Designing a nanobody against the Clp R domain of ClpB

The target is the Clp R domain of the chaperone ClpB from Brucella suis biovar 1. The site is a helical face and the loops beside it. All structures and binding outcomes here are computational estimates, and none has been measured.

Target sequence: IEKYTERVRGFIQSAQTFALSSGNQQFTPEHILKVLIDDDEGLAASLVERAGGRVGDVRMGLQSALEKLPKVSGGNDQLYLSQPLAKVFSLAEELASKAGDSFVTVERLLTALAMEKSAKTSEILSAAGVTPTALNRVINDMRKG

Starting nanobody: EVQVVESGGGLVQPGGSLRLSCAASGFALSEDNIIMGWYRQAPGNQHERVAIINSRGTTYYPDSVKGRFTISRDNAKNTGYLQMNSLKSEDTAVYYCATAEIRGFTVDLNYWGQGTQVTVSS

Folding the sequences together gives this model.
Amino acid sequence: IEKYTERVRGFIQSAQTFALSSGNQQFTPEHILKVLIDDDEGLAASLVERAGGRVGDVRMGLQSALEKLPKVSGGNDQLYLSQPLAKVFSLAEELASKAGDSFVTVERLLTALAMEKSAKTSEILSAAGVTPTALNRVINDMRKG
Amino acid sequence: EVQVVESGGGLVQPGGSLRLSCAASGFALSEDNIIMGWYRQAPGNQHERVAIINSRGTTYYPDSVKGRFTISRDNAKNTGYLQMNSLKSEDTAVYYCATAEIRGFTVDLNYWGQGTQVTVSS
Repeated sequence: IEKYTERVRGFIQSAQTFALSSGNQQFTPEHILKVLIDDDEGLAASLVERAGGRVGDVRMGLQSALEKLPKVSGGNDQLYLSQPLAKVFSLAEELASKAGDSFVTVERLLTALAMEKSAKTSEILSAAGVTPTALNRVINDMRKG
Repeated sequence: EVQVVESGGGLVQPGGSLRLSCAASGFALSEDNIIMGWYRQAPGNQHERVAIINSRGTTYYPDSVKGRFTISRDNAKNTGYLQMNSLKSEDTAVYYCATAEIRGFTVDLNYWGQGTQVTVSS
């Protein structure tokens, strides 16, 4: 967690809170993508659009996927890291390291969500027209300083 | 000793308001890894989460109470609150304050209070 920017740490915490509020015991890539896309200052939504994706389609796919997650009632506020999300975090850390970043940023986390095939988010983003290649191009264009 | 203690329950008429308090001791509610929530249980029912707040101020509510209940914290007093407005007979329950702790990518339940009774009489 210390490898992440303060902004990304905030998004991870919001996603954990959202998962608990939803009655989910598994912390999933869908929860992460949901909070990223819902952010009104929305770097992730902007990246999706600039990559040629449809943010509305991402939101619809997320709604469907989140509704299918198992829910538990009755007083157990434990949240366990799902295997797909563990892989997403590992991939995001690798992407940041290879790019020479000191910390994992929103851009790298979003790219990992699109790349990790075990994560439902890769399917959701692909169906919305977002590819990892297009995201990388957009991210490189933004960093042209 | 680490604990949370609820207060502020009581008898109220439909349409009325109550404010519940959750006094924390032995730890700080303001710590960046603490999530606080309010839960309720009526006889014969499972626990229902009615409010949750994280250390950054993000809140969530179920539809059954959204717009009527507000969770908040006062870090100086190390106390959480649940403001309950427009109370209905369905809101009658024992209300519990609970905290959970973020540990990396997991969240574990820390502490539950003893509960405070809220009764909305018809």

Numbering runs sequentially along each chain, not by an antibody scheme. Target residues are always marked as such, and all others are the binder's. At the start, CDR2 lies on the helix around target Q13 and T17, while CDR3 follows the loop from target D77 to L81.

Q: The first design makes I34->R + T106->D + D108->K. I34 in CDR1 has no stable contact, and T106 and D108 in CDR3 only graze the target. What is the effect?

A: The changes are expected to help slightly, and this becomes the running best. D106 rests on target Y80 and hydrogen-bonds to the backbone of target L81. R34 brushes target Q13, and K108 replaces a negative charge near acidic target D77. Any of these could contribute.

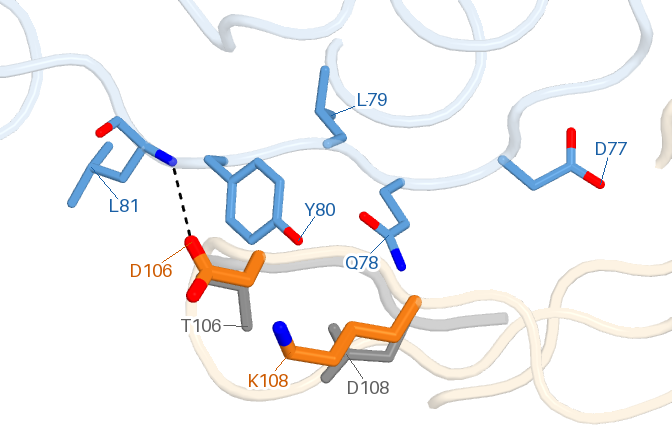
T106->D + D108->K beside target D77 to L81, with old side chains gray, new ones orange and target residues blue. In every panel, a dashed line is a polar contact in that particular model; a bond that most other predictions lack is treated as absent in the text.

Q: D32 in CDR1 bonds through its backbone to target Q13, D106 holds target Y80 and L81, and K108 skims target D77. What does D32->E + D106->G + K108->P do?

A: It is expected to hurt badly, and no reliable pose emerges. Flexible glycine and rigid proline may distort the CDR3 stretch that pairs with the target backbone, though no single change can be blamed.

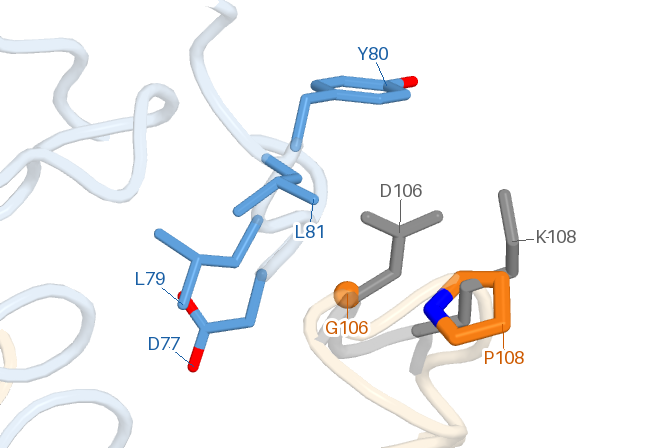
D106->G + K108->P with target D77, L79, Y80 and L81.

Q: What about E31->S + V107->A? E31 in CDR1 has no lasting contact. V107 in CDR3 sits against target Q16, L20 and L79, and pairs backbones with the last.

A: Little difference is expected, so the running best stands. A107 loses the packing but keeps the backbone bond, which suggests that the main chain matters most here.

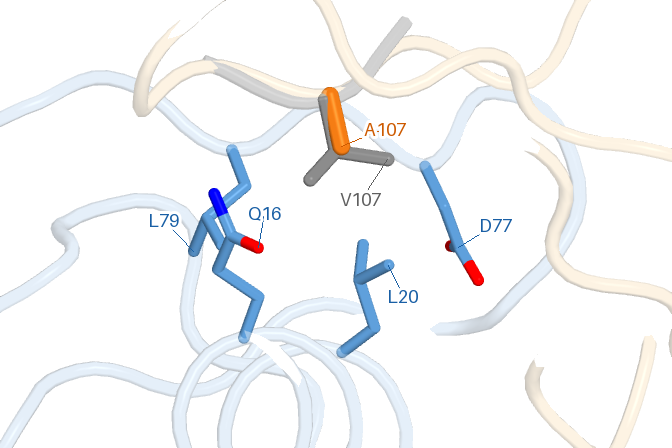
V107->A with target Q16, L20, D77 and L79.

Q: R34 only brushes target Q13, while D106 engages target Y80 and L81. How does reverting them, R34->I + D106->T, fare?

A: The pair is expected to hurt. I34 makes no stable contact, T106 touches only lightly, and L109 loses its backbone bond to target D77. A looser hold on the loop may contribute, but this design cannot separate the changes.

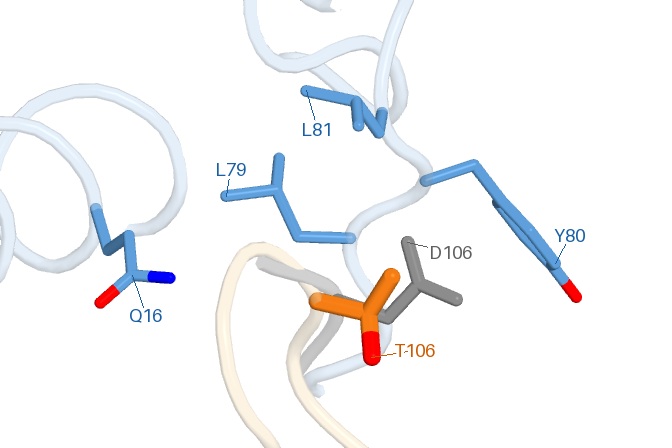
D106->T with target Q16, L79, Y80 and L81.

Q: In CDR2, I52 lies on target T17, L20 and S21, and T58 bonds to target S14. F105 in CDR3 nestles among target I1, Y4, I12, L81 and F89. What follows from I52->H + T58->M + F105->E?

A: These changes are expected to hurt greatly, leaving the binder without a trustworthy placement. Putting a charge in a hydrophobic pocket is a likely cause, although the CDR2 changes may share the blame.

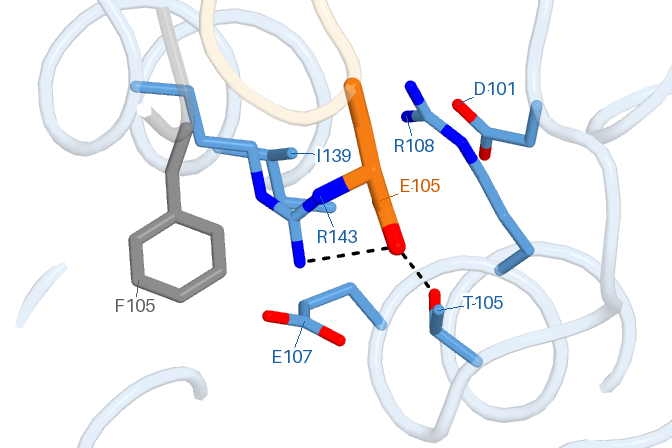
F105->E, with the old binder overlaid on the new pose, near target D101, T105, E107, R108, I139 and R143.

Q: Consider I102->N + F105->W + K108->W, all in CDR3. I102 leans on target Q13 and Q16, F105 fills the pocket, and K108 skims target D77. Which way does it go?

A: This design is expected to hurt. W105 keeps most pocket contacts and W108 reaches target Q78 and Y80, but N102 lets go of the helix. That lost packing is one plausible cost.

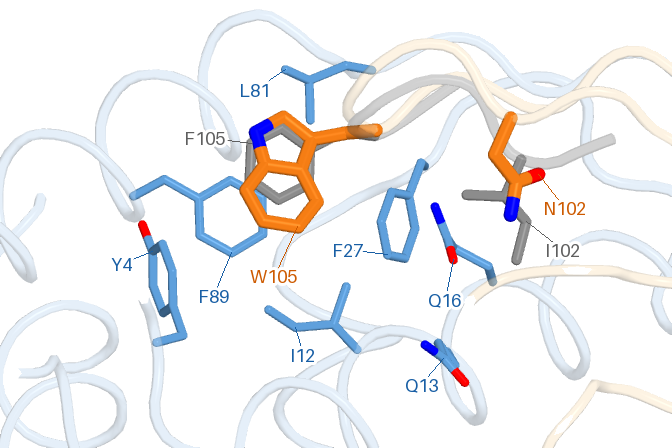
F105->W + I102->N with target Y4, I12, Q13, Q16, F27, L81 and F89.

Q: What does D106->T do alone, given the aspartate's contacts with target Y80 and L81?

A: It is expected to be about neutral and is not kept. T106 again touches lightly and L109 again loses its bond to target D77, so those losses seem tolerable. This points to R34->I as the cost in the earlier pair, though the faint contact of R34 does not explain why.

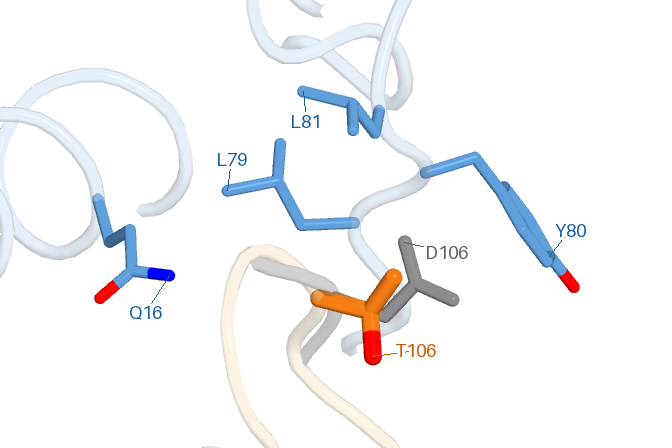
D106->T beside target Q16, L79, Y80 and L81.

Q: A28 in CDR1 has no stable target contact. What comes of A28->T?

A: No real change is expected, and the running best stays. T28 also remains off the target, which is probably why.

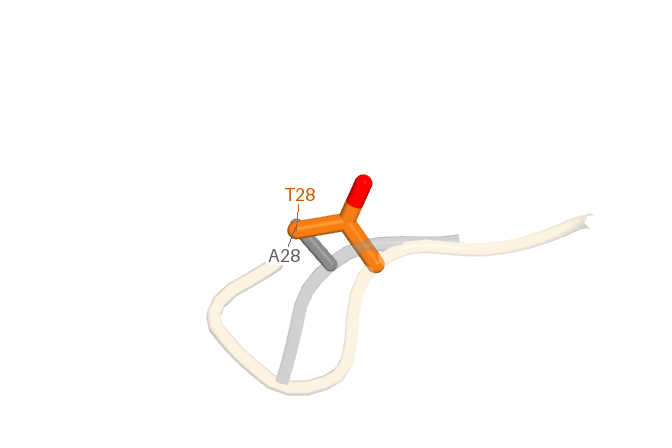
A28->T, with no target residue close enough to draw.

Q: G104 in CDR3 bonds through its backbone to target Q16. How does G104->N compare?

A: Asparagine is expected to hurt. The bond disappears, and N104 merely grazes target L81. Glycine may allow a backbone shape that is harder to hold with a side chain.

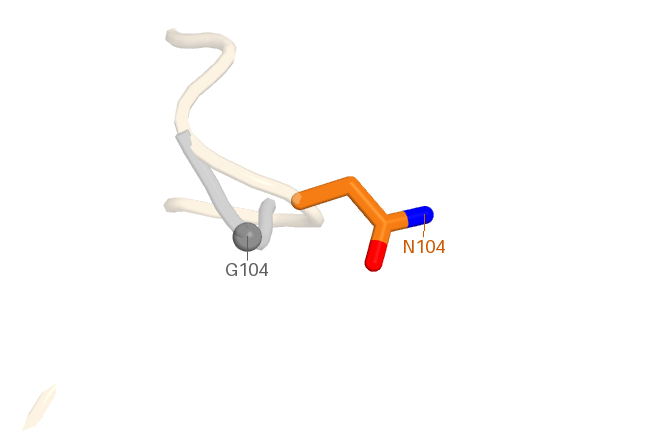
G104->N, with no target residue close enough to draw.

Q: I102 contacts target Q13 and Q16, D106 holds target Y80 and L81, and K108 skims target D77. What happens with I102->F + D106->S + K108->T?

A: Together they are expected to hurt. F102 keeps the same partners and T108 stays peripheral, while S106 leaves target Y80 and bonds to the backbone of target L79. That shift, the bulkier ring or the lost positive charge could be responsible.

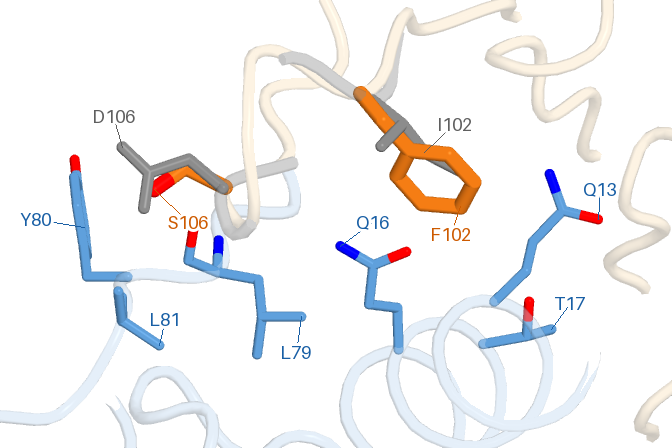
D106->S + I102->F with target Q13, Q16, T17, L79, Y80 and L81.

Q: Y60 in CDR2 lies against target T17, F18 and S21. What does Y60->F do?

A: Removing the hydroxyl is expected to hurt. F60 touches the same residues, so its own contacts offer no explanation. N54 stops packing against target T17, perhaps reflecting a small shift of CDR2.

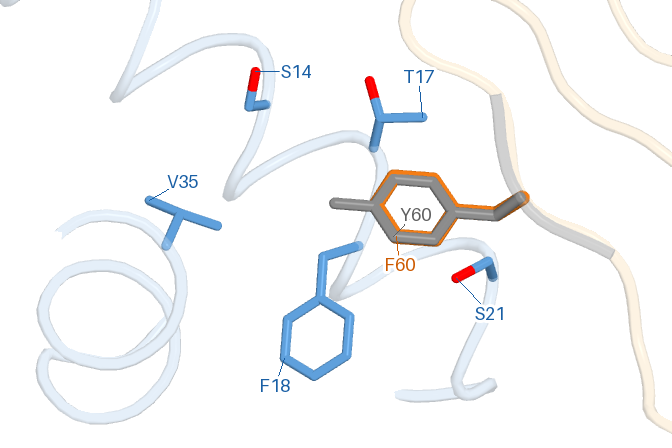
Y60->F with target S14, T17, F18, S21 and V35.

Q: The D32 backbone bonds to target Q13, and I102 covers target Q13 and Q16. How does D32->L + I102->T fare?

A: It is expected to hurt. L32 keeps the backbone bond, but T102 reaches only target Q16, and R56 loses its hydrogen bond to target Q13. Either reduced packing at 102 or the missing acid at 32 may matter.

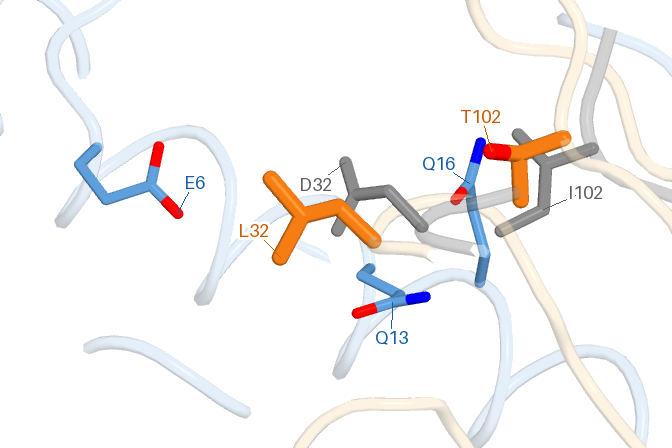
I102->T + D32->L with target E6, Q13 and Q16.

Q: V107 sits against target Q16, L20 and L79. L109, also in CDR3, rests on target D77 and pairs backbones with it. What about V107->A + L109->M?

A: This pair is expected to help and becomes the running best. Both backbone bonds survive, W112 meets target N76, and R49 bonds to the backbone of target S21. Since A107 appeared in a neutral design earlier, methionine or the combination may let the framework settle closer.

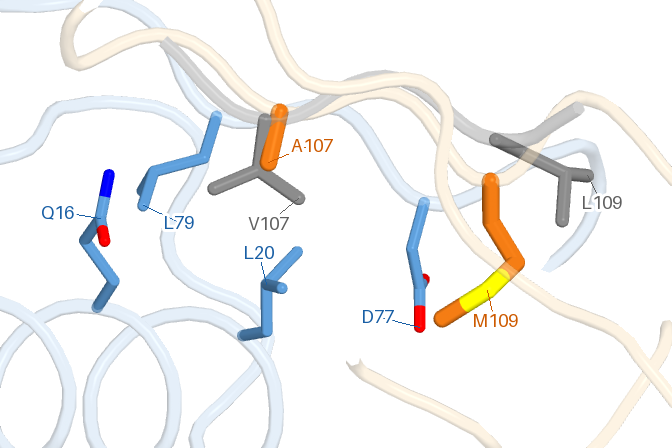
V107->A + L109->M with target Q16, L20, D77 and L79.

Q: A28 still has no stable contact in the new running best. What does A28->T do here?

A: The outcome is expected to be much the same as with alanine, and the change is dropped. T28 again finds no partner.

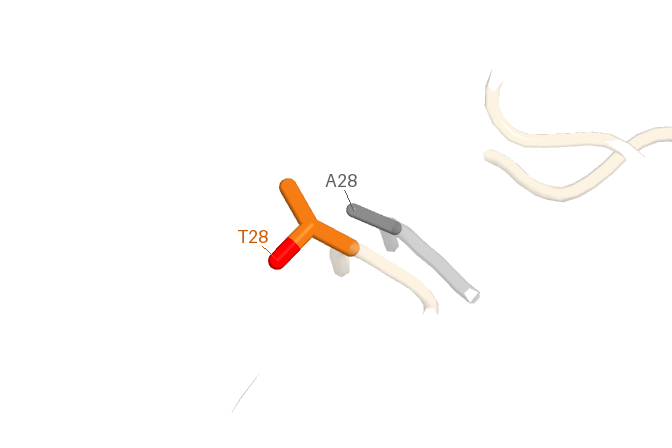
A28->T, with no target residue near enough to show.

Q: D32 now forms a salt bridge with target R9, and A28 remains off the target. What follows from A28->T + D32->S?

A: The pair is expected to hurt. S32 makes a backbone bond to target Q13 but cannot form the salt bridge. As A28->T is neutral alone, the lost charge is the likely cause.

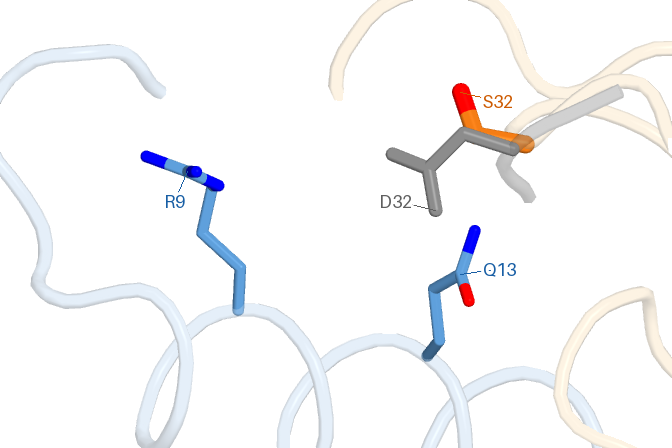
D32->S with target R9 and Q13.

Q: E31 has no stable contact, D106 holds target Y80 and L81, and A107 pairs backbones with target L79. How does E31->S + D106->S + A107->V compare?

A: It is expected to hurt severely. V107 regains its packing, but S106 only grazes the target and W112 leaves target N76. Valine may fit poorly alongside S106 and M109, though the contacts do not account for so large a drop.

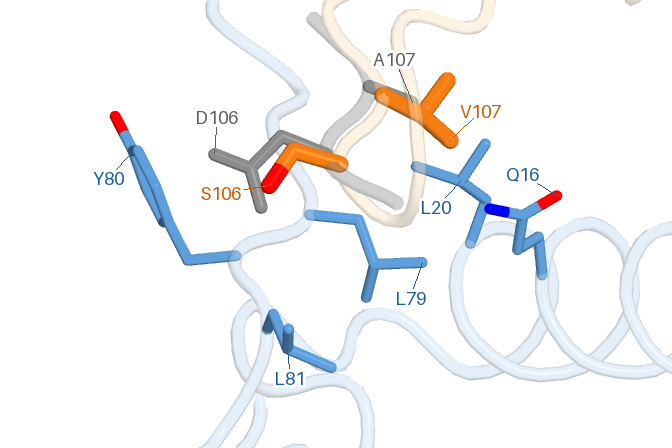
A107->V + D106->S with target Q16, L20, L79, Y80 and L81.

Q: F105 now sits among target I1, I12, F27, L81 and F89, with its backbone bonded to target Q16. What does F105->Y do?

A: Tyrosine is expected to help, giving a new running best. Y105 keeps the backbone bond and all the packing except that on target I1. The ring appears to suit the pocket, but no new hydrogen bond from its hydroxyl explains the gain.

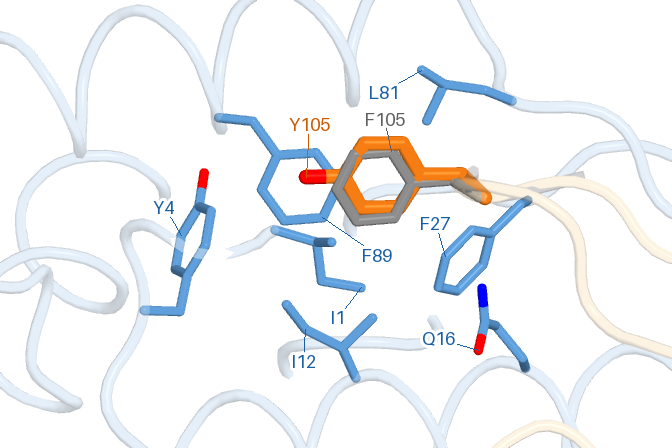
F105->Y with target I1, Y4, I12, Q16, F27, L81 and F89.

That design is the best overall and is predicted to bind far better than the start. It carries I34->R + F105->Y + T106->D + V107->A + D108->K + L109->M.

Final nanobody: EVQVVESGGGLVQPGGSLRLSCAASGFALSEDNRIMGWYRQAPGNQHERVAIINSRGTTYYPDSVKGRFTISRDNAKNTGYLQMNSLKSEDTAVYYCATAEIRGYDAKMNYWGQGTQVTVSS

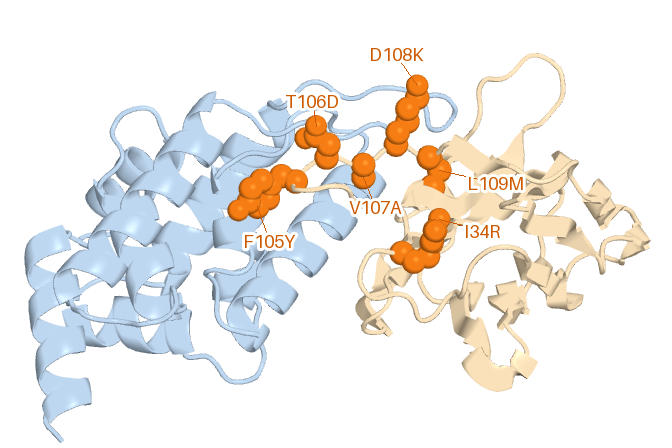
The whole final complex, with the target pale blue, the binder pale orange and side chains that differ from the start as orange spheres.

The predictions favor an aromatic ring at 105, tyrosine best among those tried, in the pocket of target I12, F27, L81 and F89. They favor CDR3 backbone pairing with target L79 and D77, with small A107 and longer M109 taken together. D106 reaches target Y80 and L81, though threonine does about as well where tested alone.

Along the helix, they favor keeping nonpolar I52 and I102, tyrosine at 60, and the polar CDR2 residues that bond to target E6, Q13, S14 and T17. An acid at 32 and probably arginine at 34 are preferred, while framework Y39 and R49 hold target D77. They disfavor asparagine for G104 and phenylalanine for Y60. On the evidence of combined changes only, they also argue against a charge at 105, polar or aromatic replacements at 102, glycine or serine at 106, and proline at 108.